# Changing a minibinder for a PadR domain protein

The target is the transcription regulator PadR N-terminal domain-containing protein from Actinomycetota.

Target sequence: MSTGLREPSFLILTALVNQPLHGYALLEAVEEASGGRVRPAVGSLYATLDRMAAQGWVAVAEEEVVNGRLRRTYEITAAGKSVLTAEVERMNSLVVEASRRLGFAPRPRRAGGVA

Starting binder sequence: SDSSSEKRAKMRKLLRRMSPKFAELAKKYDDEDELEDAQDEAWEEFDKEARKIMSEEEIVEFIHDEYYSAR

All structures, and all judgments of whether a change helps, harms or leaves binding alone, come from computation rather than measurement.

## 1. E36->Q + D37->Y

The mutant E36->Q + D37->Y is predicted to bind about as well as its parent, the starting design. In the parent, both acids sit on binder helix 2 and form salt bridges with R6 in a target loop, and E36 also pairs with target R51. Q36 still lies against both arginines and hydrogen bonds to them, while Y37 rests on R6. These contacts apparently make up for the lost charge pairs. Only improvements are carried forward, so the parent stays.

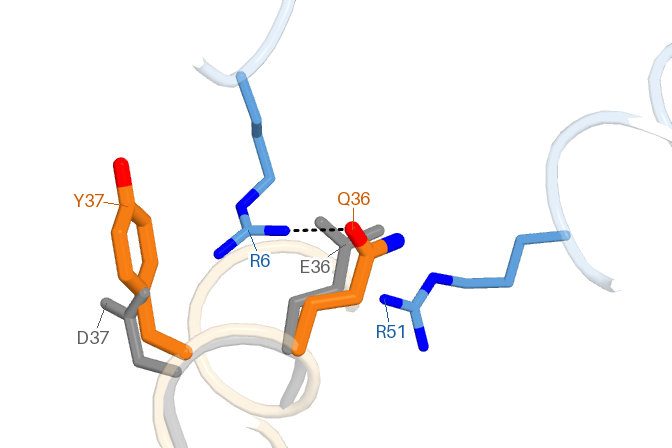
E36->Q + D37->Y, with old side chains in gray, new ones in orange, and target R6 and R51 in blue. Dashes in these pictures mark polar contacts in a single prediction; the text counts only contacts that most of the models share.

## 2. E57->K

E57->K leaves the modelled interaction essentially unchanged. The glutamate, on binder helix 3, lies against Y24 in a target helix, and lysine does the same. Since reversing the charge makes little difference, the contact probably uses the hydrocarbon stem that both side chains share.

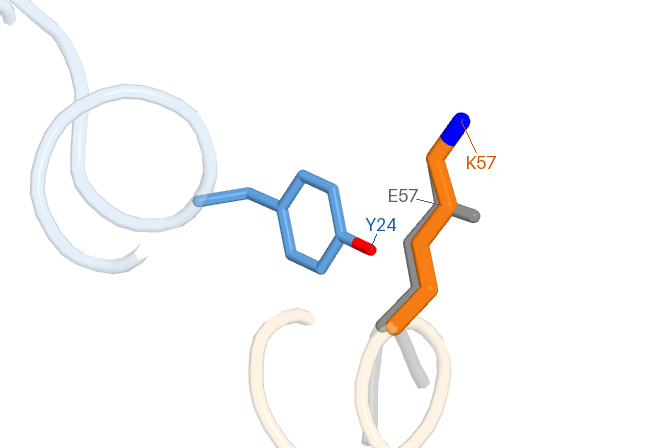
E57->K beside target Y24.

## 3. E57->F

With E57->F, the mutant comes out level with the parent in the prediction. Phenylalanine keeps the contact with target Y24, while nearby binder V60 loses touch with target G23. Two aromatic rings can pack favorably, but this pairing brings no evident net benefit.

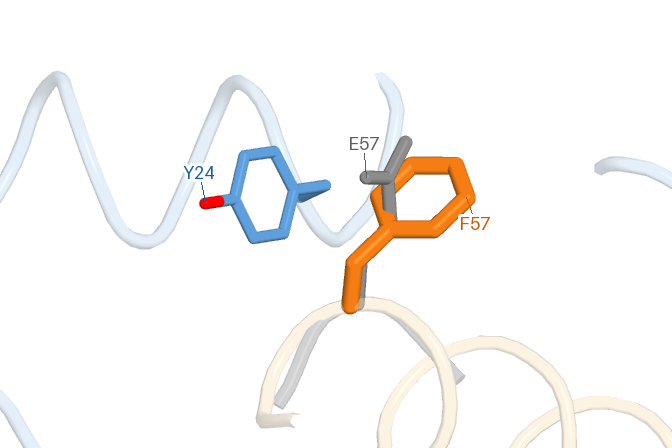
E57->F next to target Y24.

## 4. Y68->F

Y68->F is predicted to preserve binding. Near the end of binder helix 3, Y68 leans on Y46 in a target helix. Phenylalanine retains that contact and also reaches R72 in a target strand. The two rings differ only by a hydroxyl group, which appears dispensable here.

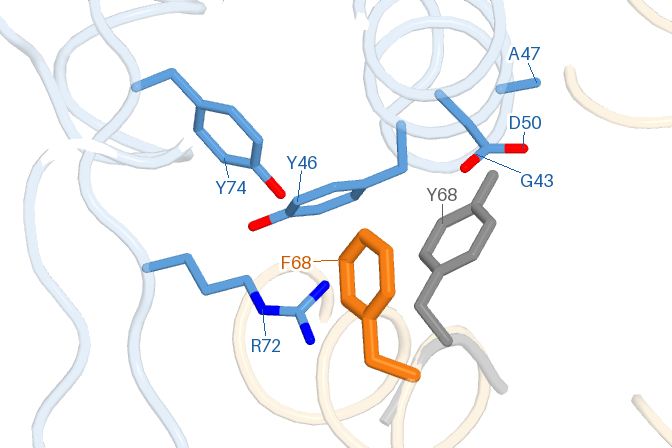
Y68->F among target G43, Y46, A47, D50, R72 and Y74.

## 5. D40->L + I63->S

D40->L + I63->S is predicted to weaken binding greatly. On binder helix 2, D40 hydrogen bonds to target S44, whereas leucine can only rest against it. On helix 3, I63 covers target V42 and Y46, but the small, polar serine reaches only Y46. The mutant thus gives up a hydrogen bond and a hydrophobic contact along the same target helix. Either loss, or both, could explain the result, and neither change is kept.

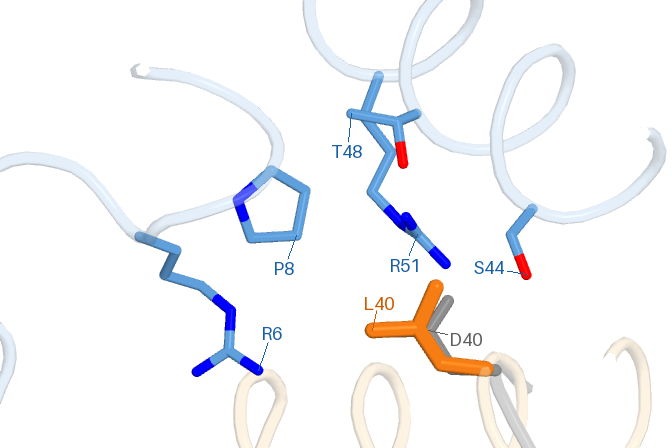
D40->L with target R6, P8, S44, T48 and R51.

## 6. H64->Y

The modelled interaction holds steady with H64->Y. From binder helix 3, H64 touches target Y46 and L70 and hydrogen bonds to the backbone of L70, a strand residue. Tyrosine keeps both packing partners, adds target R72, and hydrogen bonds to that arginine instead. This looks like an even trade between two polar rings.

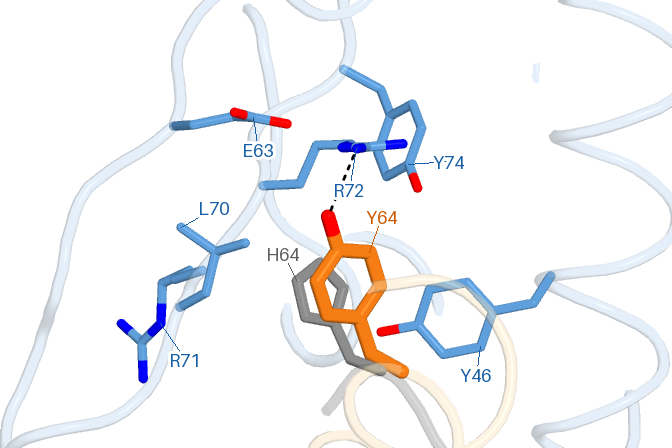
H64->Y near target Y46, L70, R72 and their neighbors.

## 7. W43->Y + E57->L

The mutant W43->Y + E57->L comes out behind in the prediction. W43, on binder helix 2, lies over target G43 and S44, small residues that leave the helix surface accessible to a broad ring. Tyrosine touches both and adds target A47. Binder L57 still meets target Y24, while binder V60 loses target G23.

The contacts alone do not explain the decline. Position 57 has tolerated two very different residues, so the smaller ring at 43 is the likelier cause, although it is not tested alone.

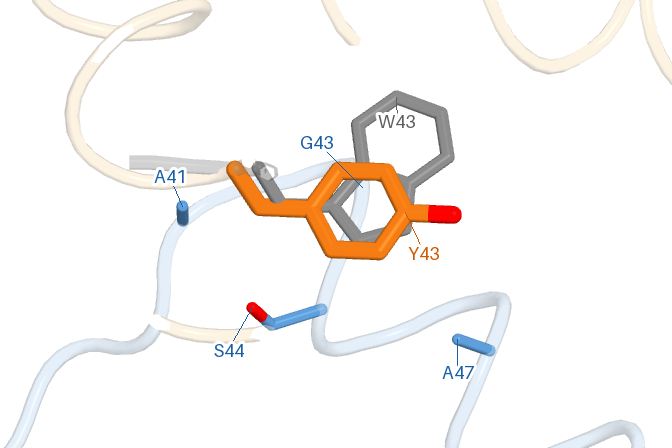
W43->Y with target A41, G43, S44 and A47.

## 8. E61->D + D65->E

Predicted binding stays about the same with E61->D + D65->E. In the parent, both acids on binder helix 3 form salt bridges with R69 in a target strand. The shorter D61 still touches R69 but pairs with target R71, and E65 only grazes target R69 and L70. With two arginines close together, this region seems to accept more than one arrangement of negative charge.

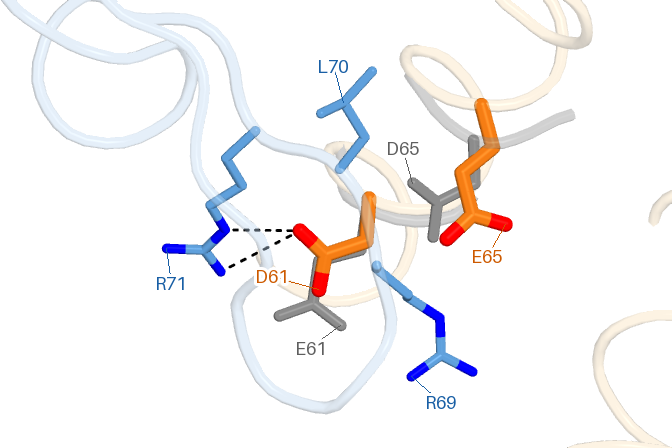
E61->D + D65->E alongside target R69, L70 and R71.

## 9. E36->G + D47->V

With E36->G + D47->V, the modelled interaction gets much weaker. Glycine gives up the packing and salt bridges of E36 with target R6 and R51, leaving a backbone hydrogen bond to R6. Farther along binder helix 2, D47 rests on A41 in a target loop, which valine scarcely reaches. Elsewhere, target R6 trades its salt bridge with binder D33 for one with D40, and binder E56 no longer lies against target Y24 and L27.

Lost packing may be responsible, and glycine and valine are also both poor helix formers. This mutant cannot separate the two changes.

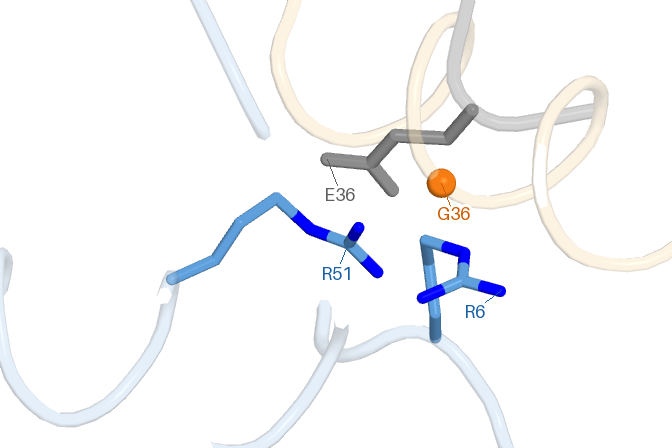
E36->G facing target R6 and R51.

## 10. E56->L + Y68->A

E56->L + Y68->A is predicted to diminish binding. Early in binder helix 3, leucine preserves the contacts of E56 with target Y24 and L27 but cannot form its salt bridge with target R39. At the other end, alanine loses the ring contact with target Y46 and just brushes R72. A new salt bridge between binder D40 and target R6 apparently fails to compensate. Either change could be responsible, and the starting design remains the parent.

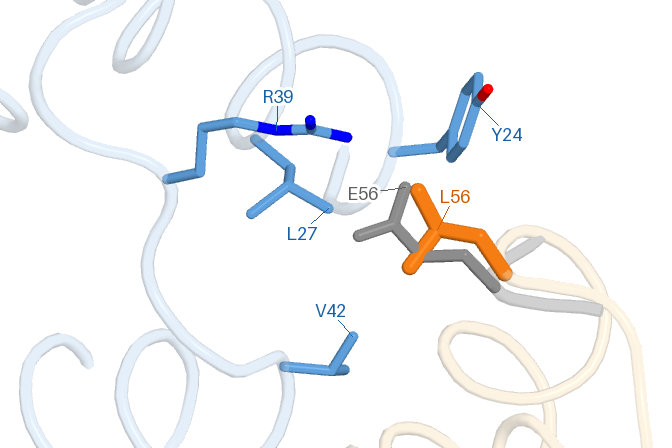
E56->L among target Y24, L27, R39 and V42.

## 11. E36->L + Y68->F

The mutant E36->L + Y68->F comes out ahead in the prediction. L36 gives up the salt bridges with target R6 and R51 but stays packed against both, and binder D40 gains a salt bridge with R6. The ring at binder position 68 shifts from target Y46 to R72, and binder V60 loses target G23.

Y68->F alone is neutral in mutant 4, which points to E36->L, by itself or in concert with F68. Arginine has a hydrocarbon stem beneath its charged tip. Leucine may suit these stems better than glutamate or glutamine does, while neighboring binder acids satisfy the charge of R6. Both changes are carried forward in the new parent.

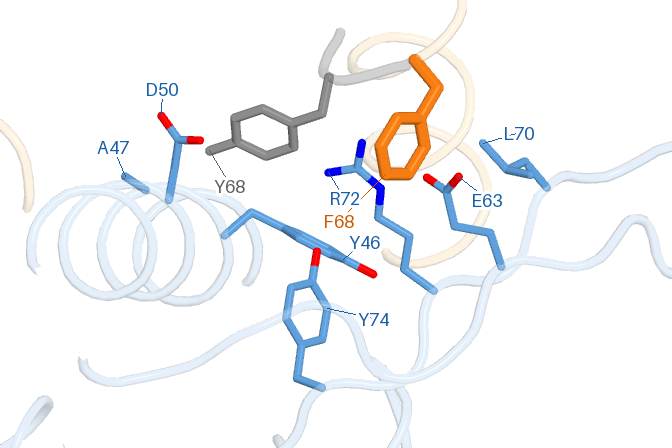
Y68->F with nearby target residues, including Y46, A47, L70 and R72.

## 12. K48->E

K48->E has no appreciable effect on predicted binding. Neither lysine nor glutamate makes a lasting contact with the target from this position on binder helix 2, which probably explains why the charge reversal is tolerated.

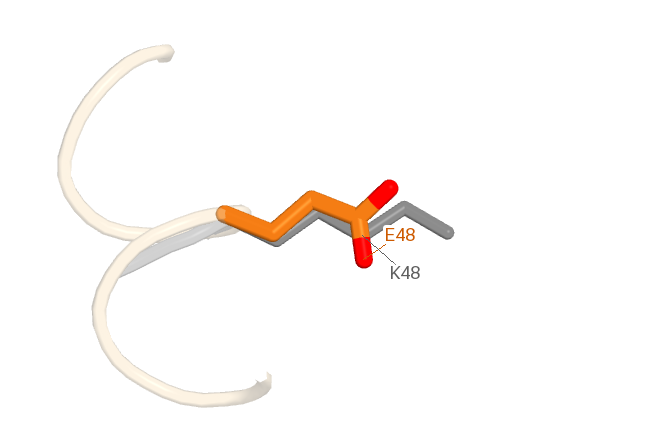
K48->E, with no target residue close enough to be drawn.

## 13. D47->V + E61->Q

D47->V + E61->Q puts the mutant far behind in the prediction. V47 keeps the contact that aspartate makes with target A41. Q61 still touches target R69 but replaces the salt bridge with a hydrogen bond to the backbone of target L70. Binder I59 also loses target V42, while binder Y67 picks up target A47 and D50, suggesting that helix 3 settles differently.

Both mutants containing D47->V fare very poorly, which casts suspicion on a beta-branched residue at this helical position. Each carries a second change, however, and the lost charge at 61 may matter here.

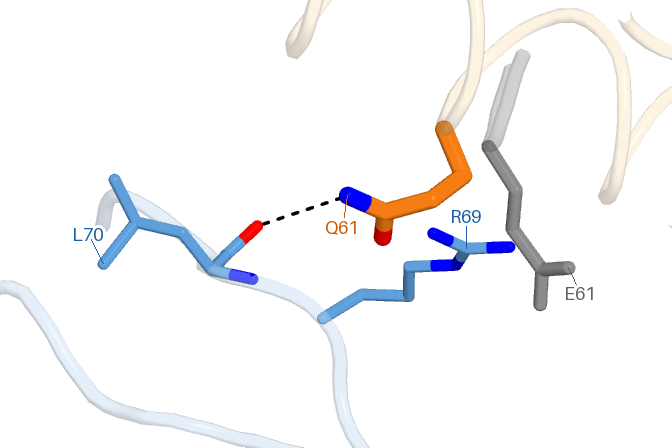
E61->Q beside target R69 and L70.

## 14. E61->D + F68->K

E61->D + F68->K comes out about even with the parent in the prediction. Like glutamate, D61 lies against target R69 and forms a salt bridge with it. K68 loses the ring's contact with target R72 and finds no stable partner. Either acid seems to serve at 61, and a ring at 68 appears unnecessary in this setting. In hindsight, this hints that E56->L is the costlier change in mutant 10.

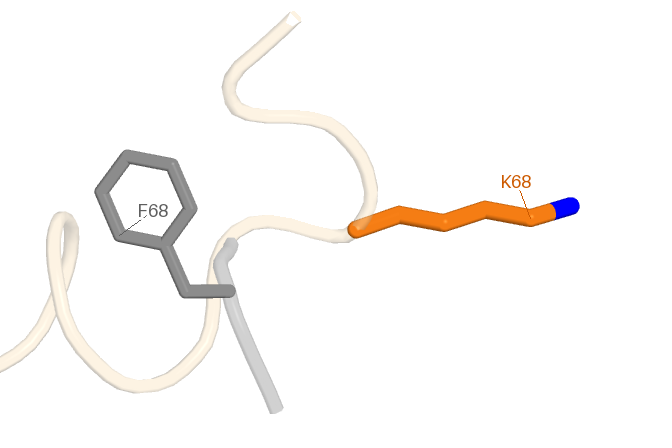
F68->K, with the old binder laid onto the new pose and no target residue near enough to be drawn.

## 15. D65->V

The modelled interaction is about as strong with D65->V as without it. In the current parent, D65 on helix 3 only skims target R69, and valine makes no persistent contact, so there seems to be little to lose. Binder F68 gains target G43 and A47 while binder I63 loses target Y46, with no clear net effect.

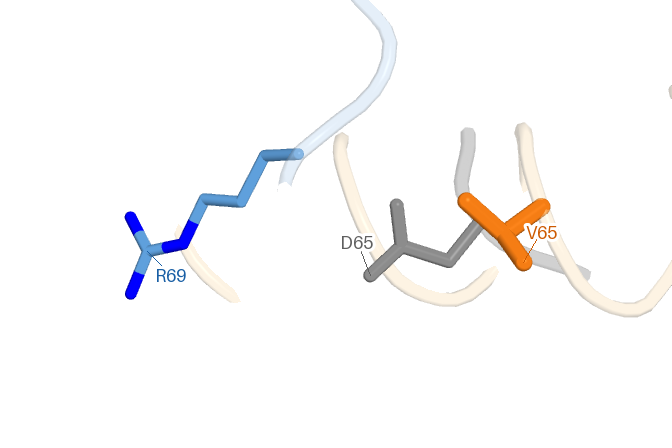
D65->V near target R69.

## 16. I59->V

I59->V is predicted to leave binding much as it is. Although one carbon smaller, valine still reaches from binder helix 3 to target V42, and neighboring binder V60 regains target G23. Either branched hydrophobic side chain appears sufficient for this patch.

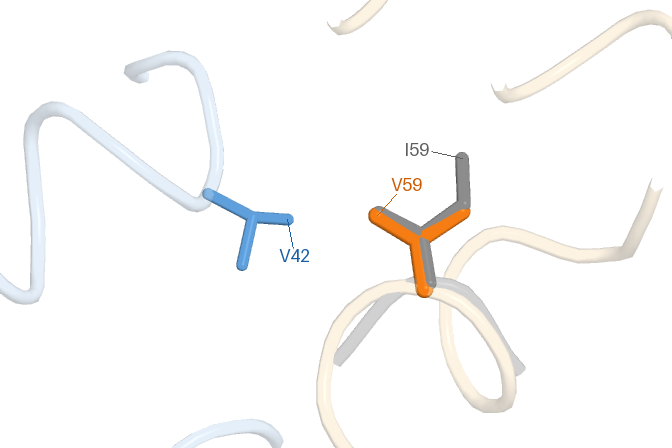
I59->V against target V42.

## 17. W43->K + F68->P

W43->K + F68->P is predicted to diminish binding sharply. Lysine still touches target G43 and S44, but it offers a narrow, charged chain in place of a flat ring. Proline loses the contact of F68 with target R72 and, lacking a backbone NH, may distort the end of helix 3. New contacts between binder E44 and target A41 do not rescue the mutant. Together with mutant 7, this suggests a preference for tryptophan at 43, though proline may share the blame.

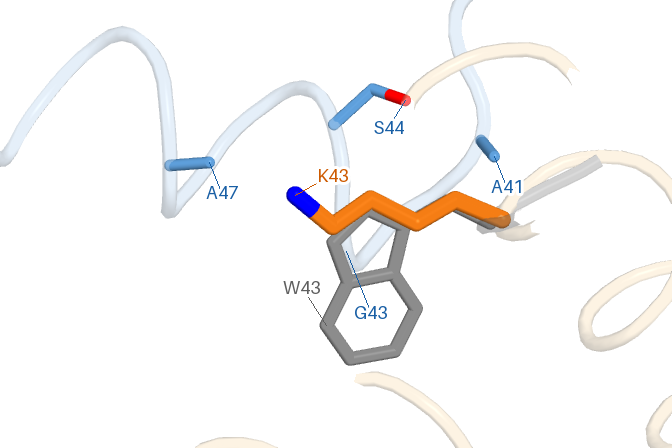
W43->K with target A41, G43, S44 and A47.

## 18. H64->M

H64->M is predicted to strengthen binding. Methionine gives up the histidine's hydrogen bond to the backbone of target L70, keeps its packing with target Y46 and L70, and adds R72. Binder D65 now supplies a hydrogen bond to that backbone and lies against target R69. Binder F68 gains target G43, while binder I63 loses target Y46.

Reaching R72 is unlikely to be the whole explanation, because tyrosine does so without benefit in mutant 6, albeit in an earlier parent. A flexible, nonpolar chain may fit among these residues better than either rigid ring. The change is kept.

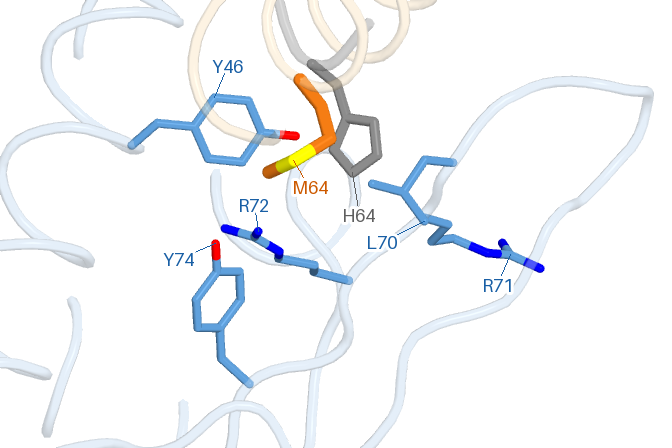
H64->M among target Y46, L70, R71, R72 and Y74.

## The final design and what the target wants

The best design carries E36->L + H64->M + Y68->F. It comes out far ahead of the starting design in the prediction, and its interface is modelled with confidence.

Final binder sequence: SDSSSEKRAKMRKLLRRMSPKFAELAKKYDDEDELLDAQDEAWEEFDKEARKIMSEEEIVEFIMDEYFSAR

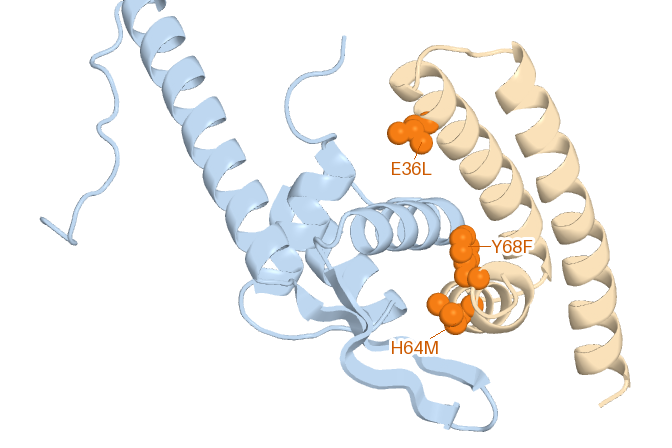
The final complex, with the target in pale blue, the binder in pale orange, and the side chains that differ from the start as orange spheres.

The predictions favor a binder whose helices 2 and 3 cover the target's V42 to A47 stretch with largely nonpolar side chains. Binder W43 lays a broad ring over target G43 and S44, while binder I59, V60 and I63 gather around target V42. The best supported gains come from leucine at binder position 36, against target R6 and R51, and methionine at 64, against target Y46, L70 and R72.

Around this core, the favored models place acids opposite arginines: binder D33, D37 and D40 at target R6, binder E56 at target R39, and either acid at binder position 61 near target R69. Binder positions 48, 57 and 65 tolerate the varied residues tried, 59 accepts valine, and 68 accepts tyrosine, phenylalanine or lysine.

The predictions caution against replacing binder W43, removing the acids at 40, 47, 56 or 61, shrinking I63 to serine, or putting glycine at 36 or alanine or proline at 68. All of these warnings come from paired changes, so the cost of each one alone remains uncertain.